# A nanobody against an ArsR family transcriptional regulator

The site on this ArsR family transcriptional regulator, from a TACK group archaeon, poses a mixed chemical problem. Leucines and other nonpolar side chains lie among acidic residues, next to a strand and loop with exposed backbone groups. A binder has to cover the nonpolar surface while accommodating the charges and hydrogen-bonding groups around it.

Target sequence: MRIENMEERWIIRPLHNFLYQLIKNLISKKRVKGMADFITLDEIVHEIRESRLEIDIDEILSNLLKLEAWEYINVTNNGATLEIRLEEGA

Starting nanobody (VHH): EVKLVESGGGLVQPGGSLRLSCAASGSFFKLMIMGWYRQTPGKQRDLVADINTDGSTNYGDSVKGRFTISRDNTKNTVYLQMNSLKPEDTAVYYCYGRISRDIEYWGQGTQVTVSS

Predicted complex (target, then binder):
Amino acid sequence: MRIENMEERWIIRPLHNFLYQLIKNLISKKRVKGMADFITLDEIVHEIRESRLEIDIDEILSNLLKLEAWEYINVTNNGATLEIRLEEGA
Amino acid sequence: EVKLVESGGGLVQPGGSLRLSCAASGSFFKLMIMGWYRQTPGKQRDLVADINTDGSTNYGDSVKGRFTISRDNTKNTVYLQMNSLKPEDTAVYYCYGRISRDIEYWGQGTQVTVSS
């Protein structure tokens, strides 16, 4: 059951906007700590689950592709997972 | 949802060639490492070849120099060109795709038989 039958009509913002803000926040935290300047798909999934949001992995992947096509992020595969970086000039 | 469909298998004489294709449904192909494993009855699946999103490749030792993997992101398809085939190459060949260690997809397999 999707949340839309009770709290369902209050879903307010597009998933790609939410994901982009999440990506920027996570990378910013890593930069402050002097860590890598990218995040992984696993970290995105973890944060979504910690926020108790039920977002299908296919929806996450589809919106990452939108953000990449719009040149907001760059996505690479390191053999074990996806690495997400902010695009140059972002 | 991703589904992988292999084609191009069959019977071929030693020294012959085959080209395997694997078409992926869905829009995630460009995010995946794509590749081929093969299996004979009673044995584990062995890596044949894989190709990363940047085009970099890896090959199993027994196929280096004879097999070539390639991908076409516009057609969501990965190819395995198999030359100089030997009876030892007889196996079921499985296409696979991987976004992460927790997100992997496998095809149903296509039989390759190298025999006179």

None of these binders has been made or assayed, and all structures and binding effects are computed. Residues are numbered sequentially along each chain, not by an antibody scheme.

In the starting model, the binder's CDR1 lies against the target helix carrying Asp58, Leu61, Ser62, Leu65 and Glu68. CDR2 meets target Asn77, and CDR3 follows the target's loop from Gly79 to Thr81. Each variant mutates the best binder so far, called the working design, and is compared with it.

## The leucine patch and its rim

The mutation Ile99 to Val, in CDR3, is classified as affinity-neutral by prediction. Valine still rests on target Leu61 and Leu82, although the backbone at this position no longer hydrogen-bonds to target Asn77. Binder Phe28 also loses contact with target Leu65, and binder Leu31 with target Leu82. The smaller aliphatic side chain appears adequate but offers no advantage, so Ile99 stays.

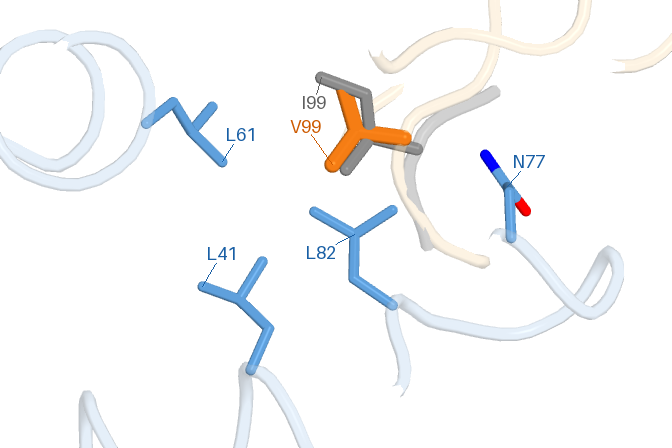
Ile99 to Val near target Leu61, Asn77 and Leu82, with the old side chain gray, the new one orange and target residues blue. Only one of the repeated predictions is pictured each time, with dashes for its possible hydrogen bonds; the text goes by what most predictions agree on, which may be fewer bonds.

Phe28 to Tyr in CDR1, together with Ile103 to Arg in CDR3, is likely an improvement in predicted binding. Phe28 lies across target Asp58, Leu61, Ser62 and Leu65. Tyrosine keeps the packing on Asp58 and Leu61, gives up the rest, and adds a hydrogen bond to Asp58. Arg103 leans on target Ile57 as the isoleucine did, while binder Ile33 loses touch with target Gly79. A hydroxyl-bearing ring and a long cationic chain both plausibly suit a place where nonpolar surface meets an acid, but their contributions cannot be separated. Both mutations enter the working design.

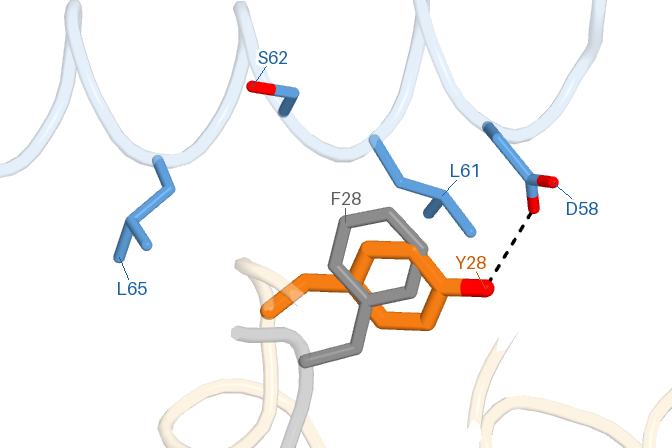
Phe28 to Tyr, shown with target Asp58, Leu61, Ser62 and Leu65.

With Ile33 to Leu in CDR1, the modelled affinity seems about the same as that of the working design. Isoleucine packs against target Asn77, whereas leucine only grazes Asn77 and Gly79. Binder Asp102 also comes close to the like charge of target Asp42. The snug contact at position 33 apparently matters little, and Ile33 is retained.

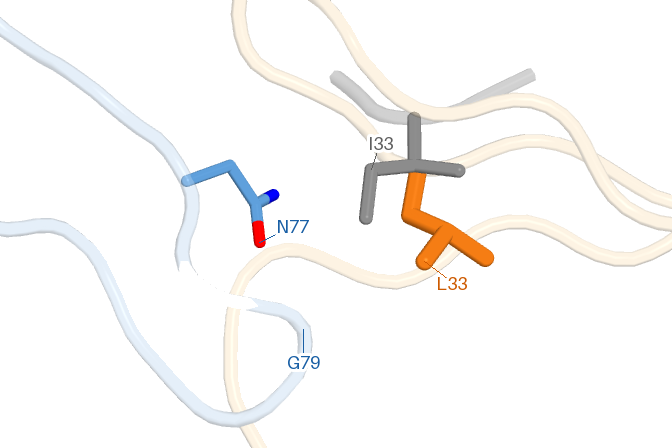
Ile33 to Leu beside target Asn77 and Gly79.

The predicted consequence of Tyr28 to Asp is greatly weakened binding. The ring's packing on target Asp58 and Leu61 disappears along with its hydrogen bond, and a carboxylate now sits near that of Asp58. Lost surface and charge repulsion probably act together. Tyr28 remains.

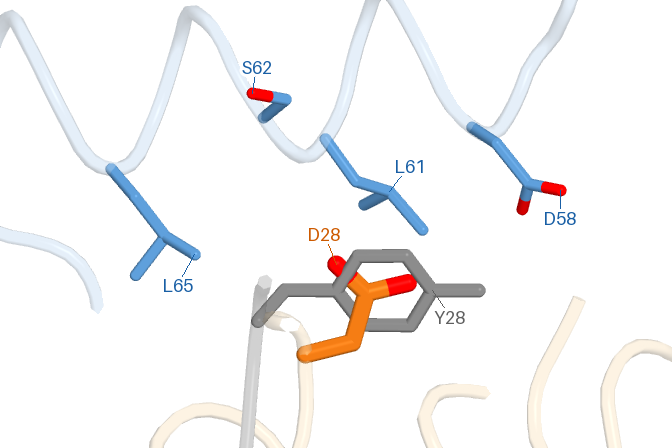
Tyr28 to Asp, with target Asp58, Leu61, Ser62 and Leu65.

Leu31 to Arg, within CDR1, is predicted to strongly disfavor binding. Leucine nestles against target Leu65 and Val75, and its backbone hydrogen-bonds to target Asn77. The variant yields no reliable model of the complex, so its contacts are unknown. A likely difficulty is that a large charged group must give up water to occupy this nonpolar spot. The mutation is discarded.

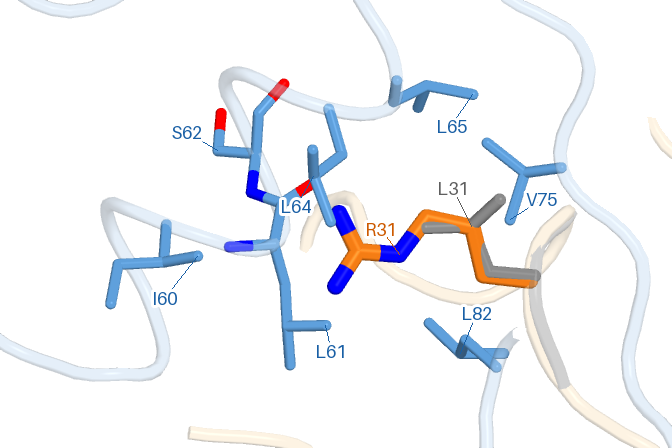
Leu31 to Arg, laid onto the earlier design's pose among target Leu61, Leu65, Val75 and Leu82.

Leu31 to Asn is classified as strongly affinity-reducing in the computation. Again the binder cannot be placed with confidence. Asparagine is uncharged and close to leucine in size, so charge and bulk alone do not account for the sensitivity of this position. The inference is that target Leu65 and Val75 need a hydrocarbon partner, and Leu31 is kept.

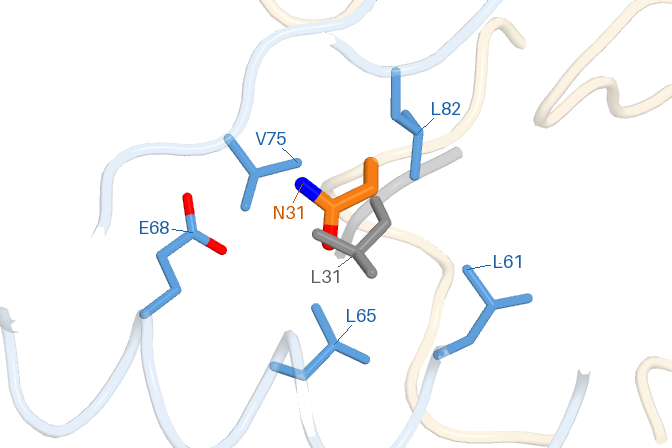
Leu31 to Asn, shown with target Leu61, Leu65, Val75 and Leu82.

Ile99 to His is likely a setback for predicted affinity. Histidine still contacts target Leu61 and Leu82, but other parts of CDR3 let go: Ser100 leaves target Thr81, and Arg103 leaves target Ile57. Binder Ile33 regains target Gly79. Since valine is tolerated here, the flat, polar imidazole may simply fit the leucines less well than a branched aliphatic group. The working design keeps Ile99.

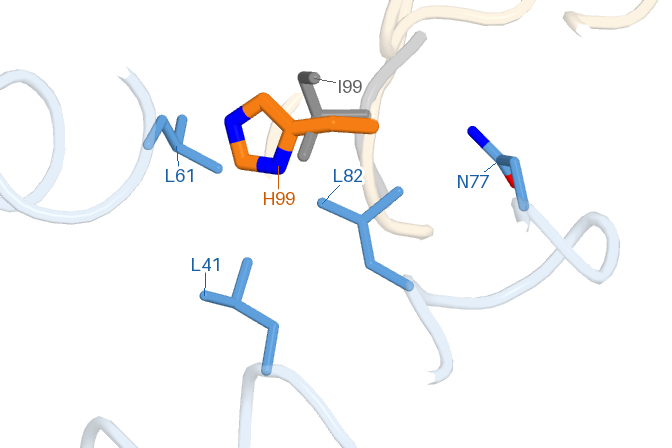
Ile99 to His near target Leu41, Leu61, Asn77 and Leu82.

## Along the target loop from Asn77 to Thr81

The variant carrying Met32 to Glu, in CDR1, seemingly has a far lower computed affinity than the working design. Methionine makes only glancing contact with target Asn77, and the glutamate variant has no dependable binding pose. So small a contact does not explain so large an effect. Met32 may support the shape of its own loop, or an added acid may be unwelcome near this site. It stays in place.

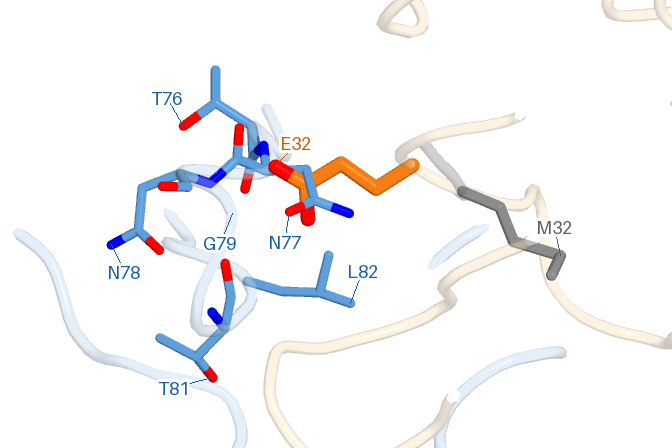
Met32 to Glu, laid onto the earlier design's pose beside target Thr76, Asn77, Asn78 and Gly79.

For Ser100 to Arg in CDR3, the expected consequence is weakened binding. Arginine maintains the serine's contact with target Thr81 and forms a salt bridge with target Asp42, while neighboring binder Arg101 loses its packing on target Ala80. An exposed ion pair often earns little once the costs of desolvation and of ordering a long side chain are paid, and here it may also disturb the loop's fit. Ser100 is retained.

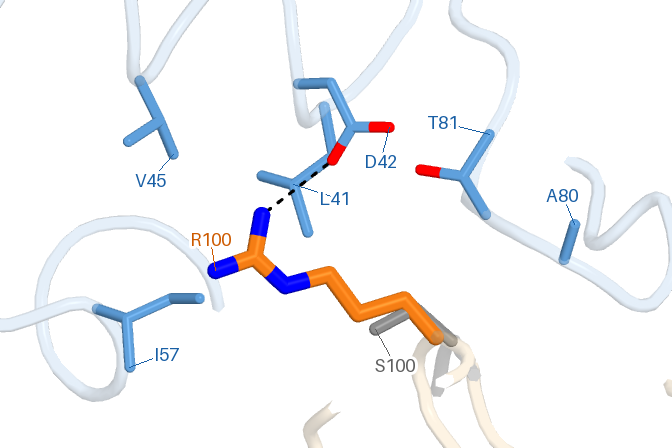
Ser100 to Arg, with target Asp42, Ala80 and Thr81.

Lys30 to His in CDR1, combined with Arg98 to Glu in CDR3, is predicted to disfavor binding heavily. In the working design, Lys30 lies on target Leu65, while Arg98 hydrogen-bonds through its backbone to target Asn77 and also bonds to the backbone of target Gly79. No trustworthy pose emerges for the variant. Removing positive charges and adding a negative one could be costly against an acidic site, but neither mutation can be singled out. Both are dropped.

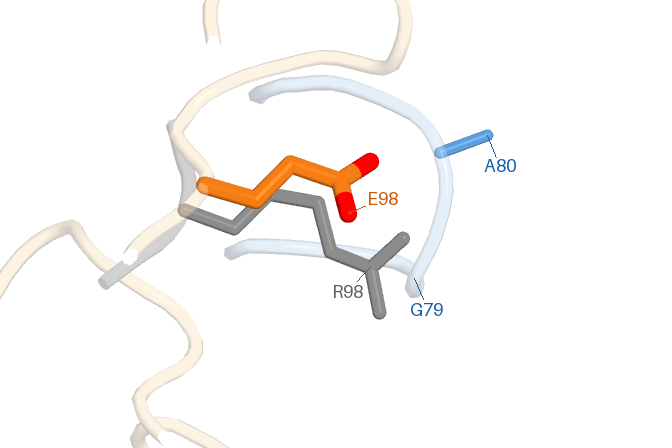
Arg98 to Glu beside target Gly79 and Ala80.

Arg98 to Val, on its own, is classified as affinity-reducing by prediction. The backbone hydrogen bond to target Asn77 survives, but the bond to the backbone of target Gly79 is lost. Valine, like glutamate, lacks arginine's reach and its side-chain donors, which suggests that this polar link helps to hold CDR3 against the loop. Arg98 stays.

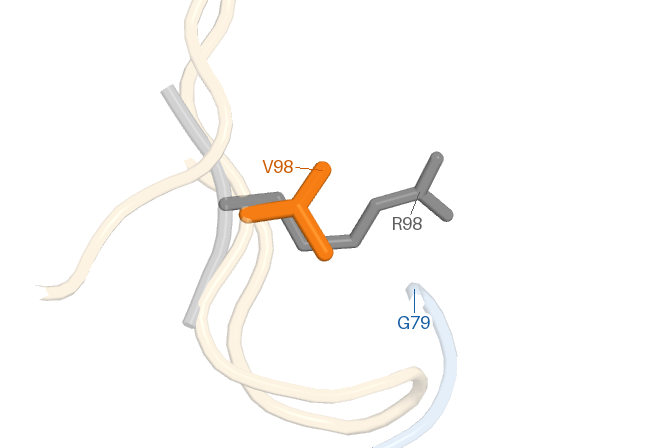
Arg98 to Val next to target Gly79.

Arg101 to Val, also in CDR3, is likely an improvement in modelled affinity. Both residues pack on target Ala80 and share a backbone-to-backbone hydrogen bond with it, so the contacts do not explain the gain. One possibility is that β-branched valine favors the extended backbone suited to this pairing and has less flexibility to lose. Val101 joins the working design.

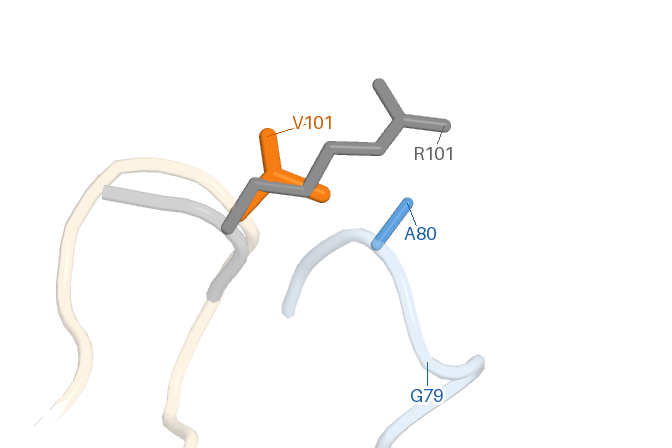
Arg101 to Val alongside target Gly79 and Ala80.

## CDR1 and CDR2 at the Val75 strand

With Thr53 to Lys in CDR2, the predicted affinity appears higher than that of the working design. Threonine only brushes target Asn77. Lysine reaches farther, forming a salt bridge with target Glu68, hydrogen-bonding to the backbone of target Val75 and packing against that valine. Binder Leu31 also gains contact with target Leu61. Both parts of lysine seem to be used, the methylene chain for packing and the ammonium group for polar partners. Lys53 is carried forward.

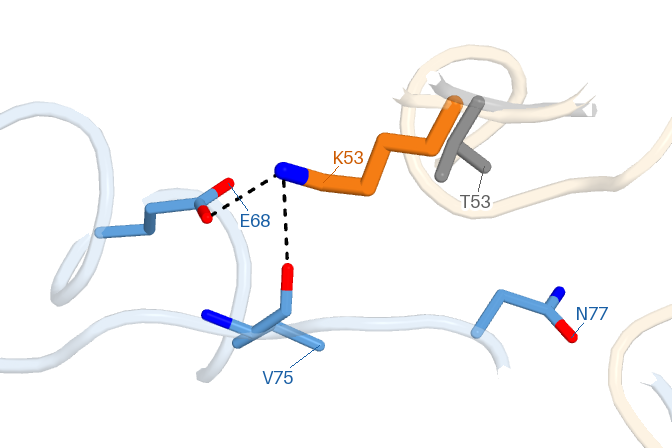
Thr53 to Lys, with target Glu68, Val75 and Asn77.

The computed consequence of Met32 to Phe is weakened binding. Like methionine, phenylalanine scarcely meets target Asn77. The changes are elsewhere, at target Asp58, which loses both a salt bridge with binder Arg103 and an unfavorable approach by binder Glu1. With an acid and an aromatic ring both faring poorly, position 32 may act indirectly, by shaping the binder's loops. Met32 is kept.

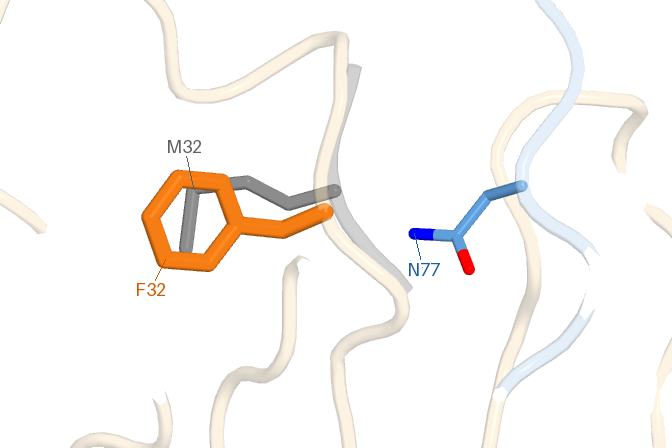
Met32 to Phe near target Asn77.

Leu31 to Pro in CDR1, paired with Asn52 to Tyr in CDR2, is expected to strongly disfavor binding. By now Leu31 covers target Leu61, Leu65 and Val75 and keeps its backbone bond to target Asn77, while Asn52 hydrogen-bonds to the backbone of Asn77. The variant gives no credible placement. Proline constrains the loop and has no backbone NH, and tyrosine is much bulkier than asparagine, so either could be responsible. Neither is adopted.

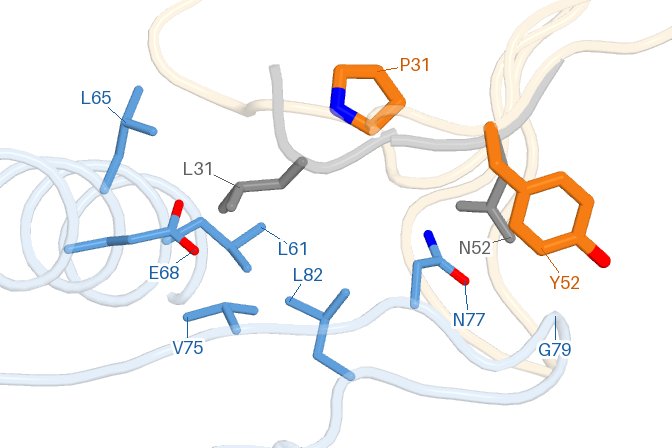
Leu31 to Pro and Asn52 to Tyr, laid onto the earlier design's pose near target Leu61, Leu65, Val75 and Asn77.

Lys53 to Leu is classified as affinity-reducing in the model. Leucine settles on target Thr76 and Asn77, giving up the salt bridge to target Glu68 and the hydrogen bond and packing at target Val75. Binder Ile99 recovers its backbone bond to Asn77, apparently without making up the loss. Lys53 remains.

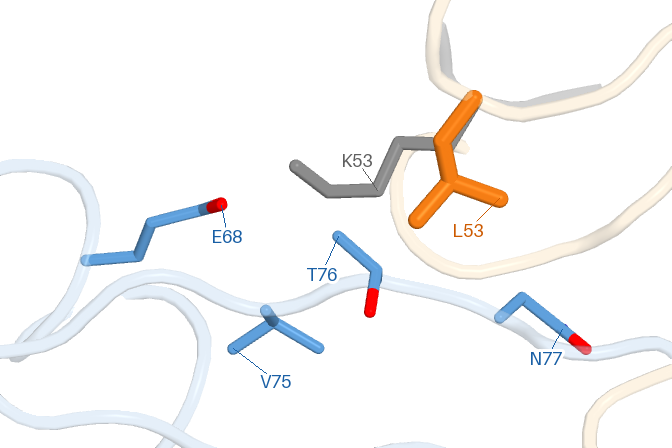
Lys53 to Leu, with target Glu68, Val75, Thr76 and Asn77.

Lys53 to Ile is likely a setback for predicted binding. Isoleucine also lies on target Thr76 and Asn77 instead of engaging Glu68 and Val75. Binder Leu31 gains target Leu82, but binder Arg103 loses its salt bridge with target Asp58. Threonine, leucine and isoleucine all trail lysine, which suggests that reach and positive charge matter more here than nonpolar bulk. Lys53 is retained.

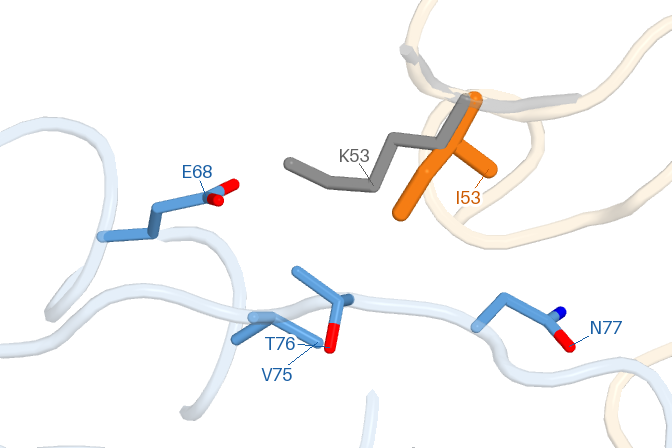
Lys53 to Ile, with target Glu68, Val75, Thr76 and Asn77.

## The whole interface

The best design overall combines Phe28 to Tyr, Thr53 to Lys, Arg101 to Val and Ile103 to Arg. It is predicted to bind far better than the starting nanobody, and its interface is modelled with confidence.

Final sequence: EVKLVESGGGLVQPGGSLRLSCAASGSYFKLMIMGWYRQTPGKQRDLVADINKDGSTNYGDSVKGRFTISRDNTKNTVYLQMNSLKPEDTAVYYCYGRISVDREYWGQGTQVTVSS

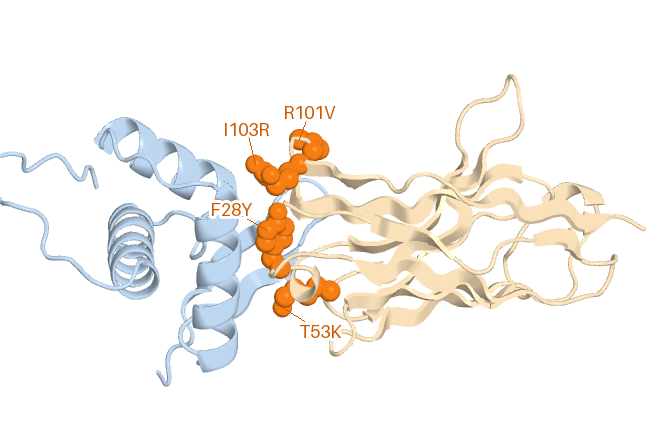
The final complex, with the target pale blue, the binder pale orange and side chains that differ from the start shown as orange spheres.

The predictions favor an aliphatic center for this target. Binder Leu31 covers target Leu61, Leu65 and Val75, while isoleucine or valine at binder position 99 meets target Leu61 and Leu82. At the acidic rim, they favor side chains that both pack and make polar bonds: Lys53 at target Glu68 and Val75, and Tyr28 with Arg103, supported only as a pair, around target Asp58. Along the target's strand and loop, the favored binder keeps the hydrogen bonds of Asn52 and Arg98, a small serine at 100 and a compact valine at 101. Position 33 accepts isoleucine or leucine, whereas Met32 is best left alone despite its slight contact.

The predictions argue against polar or charged side chains at binder position 31, histidine at 99, an acid at 28 facing target Asp58, and purely nonpolar replacements for Lys53 or Arg98. They also caution against adding a salt bridge for its own sake, since arginine at 100 reaches target Asp42 and still lowers the computed affinity.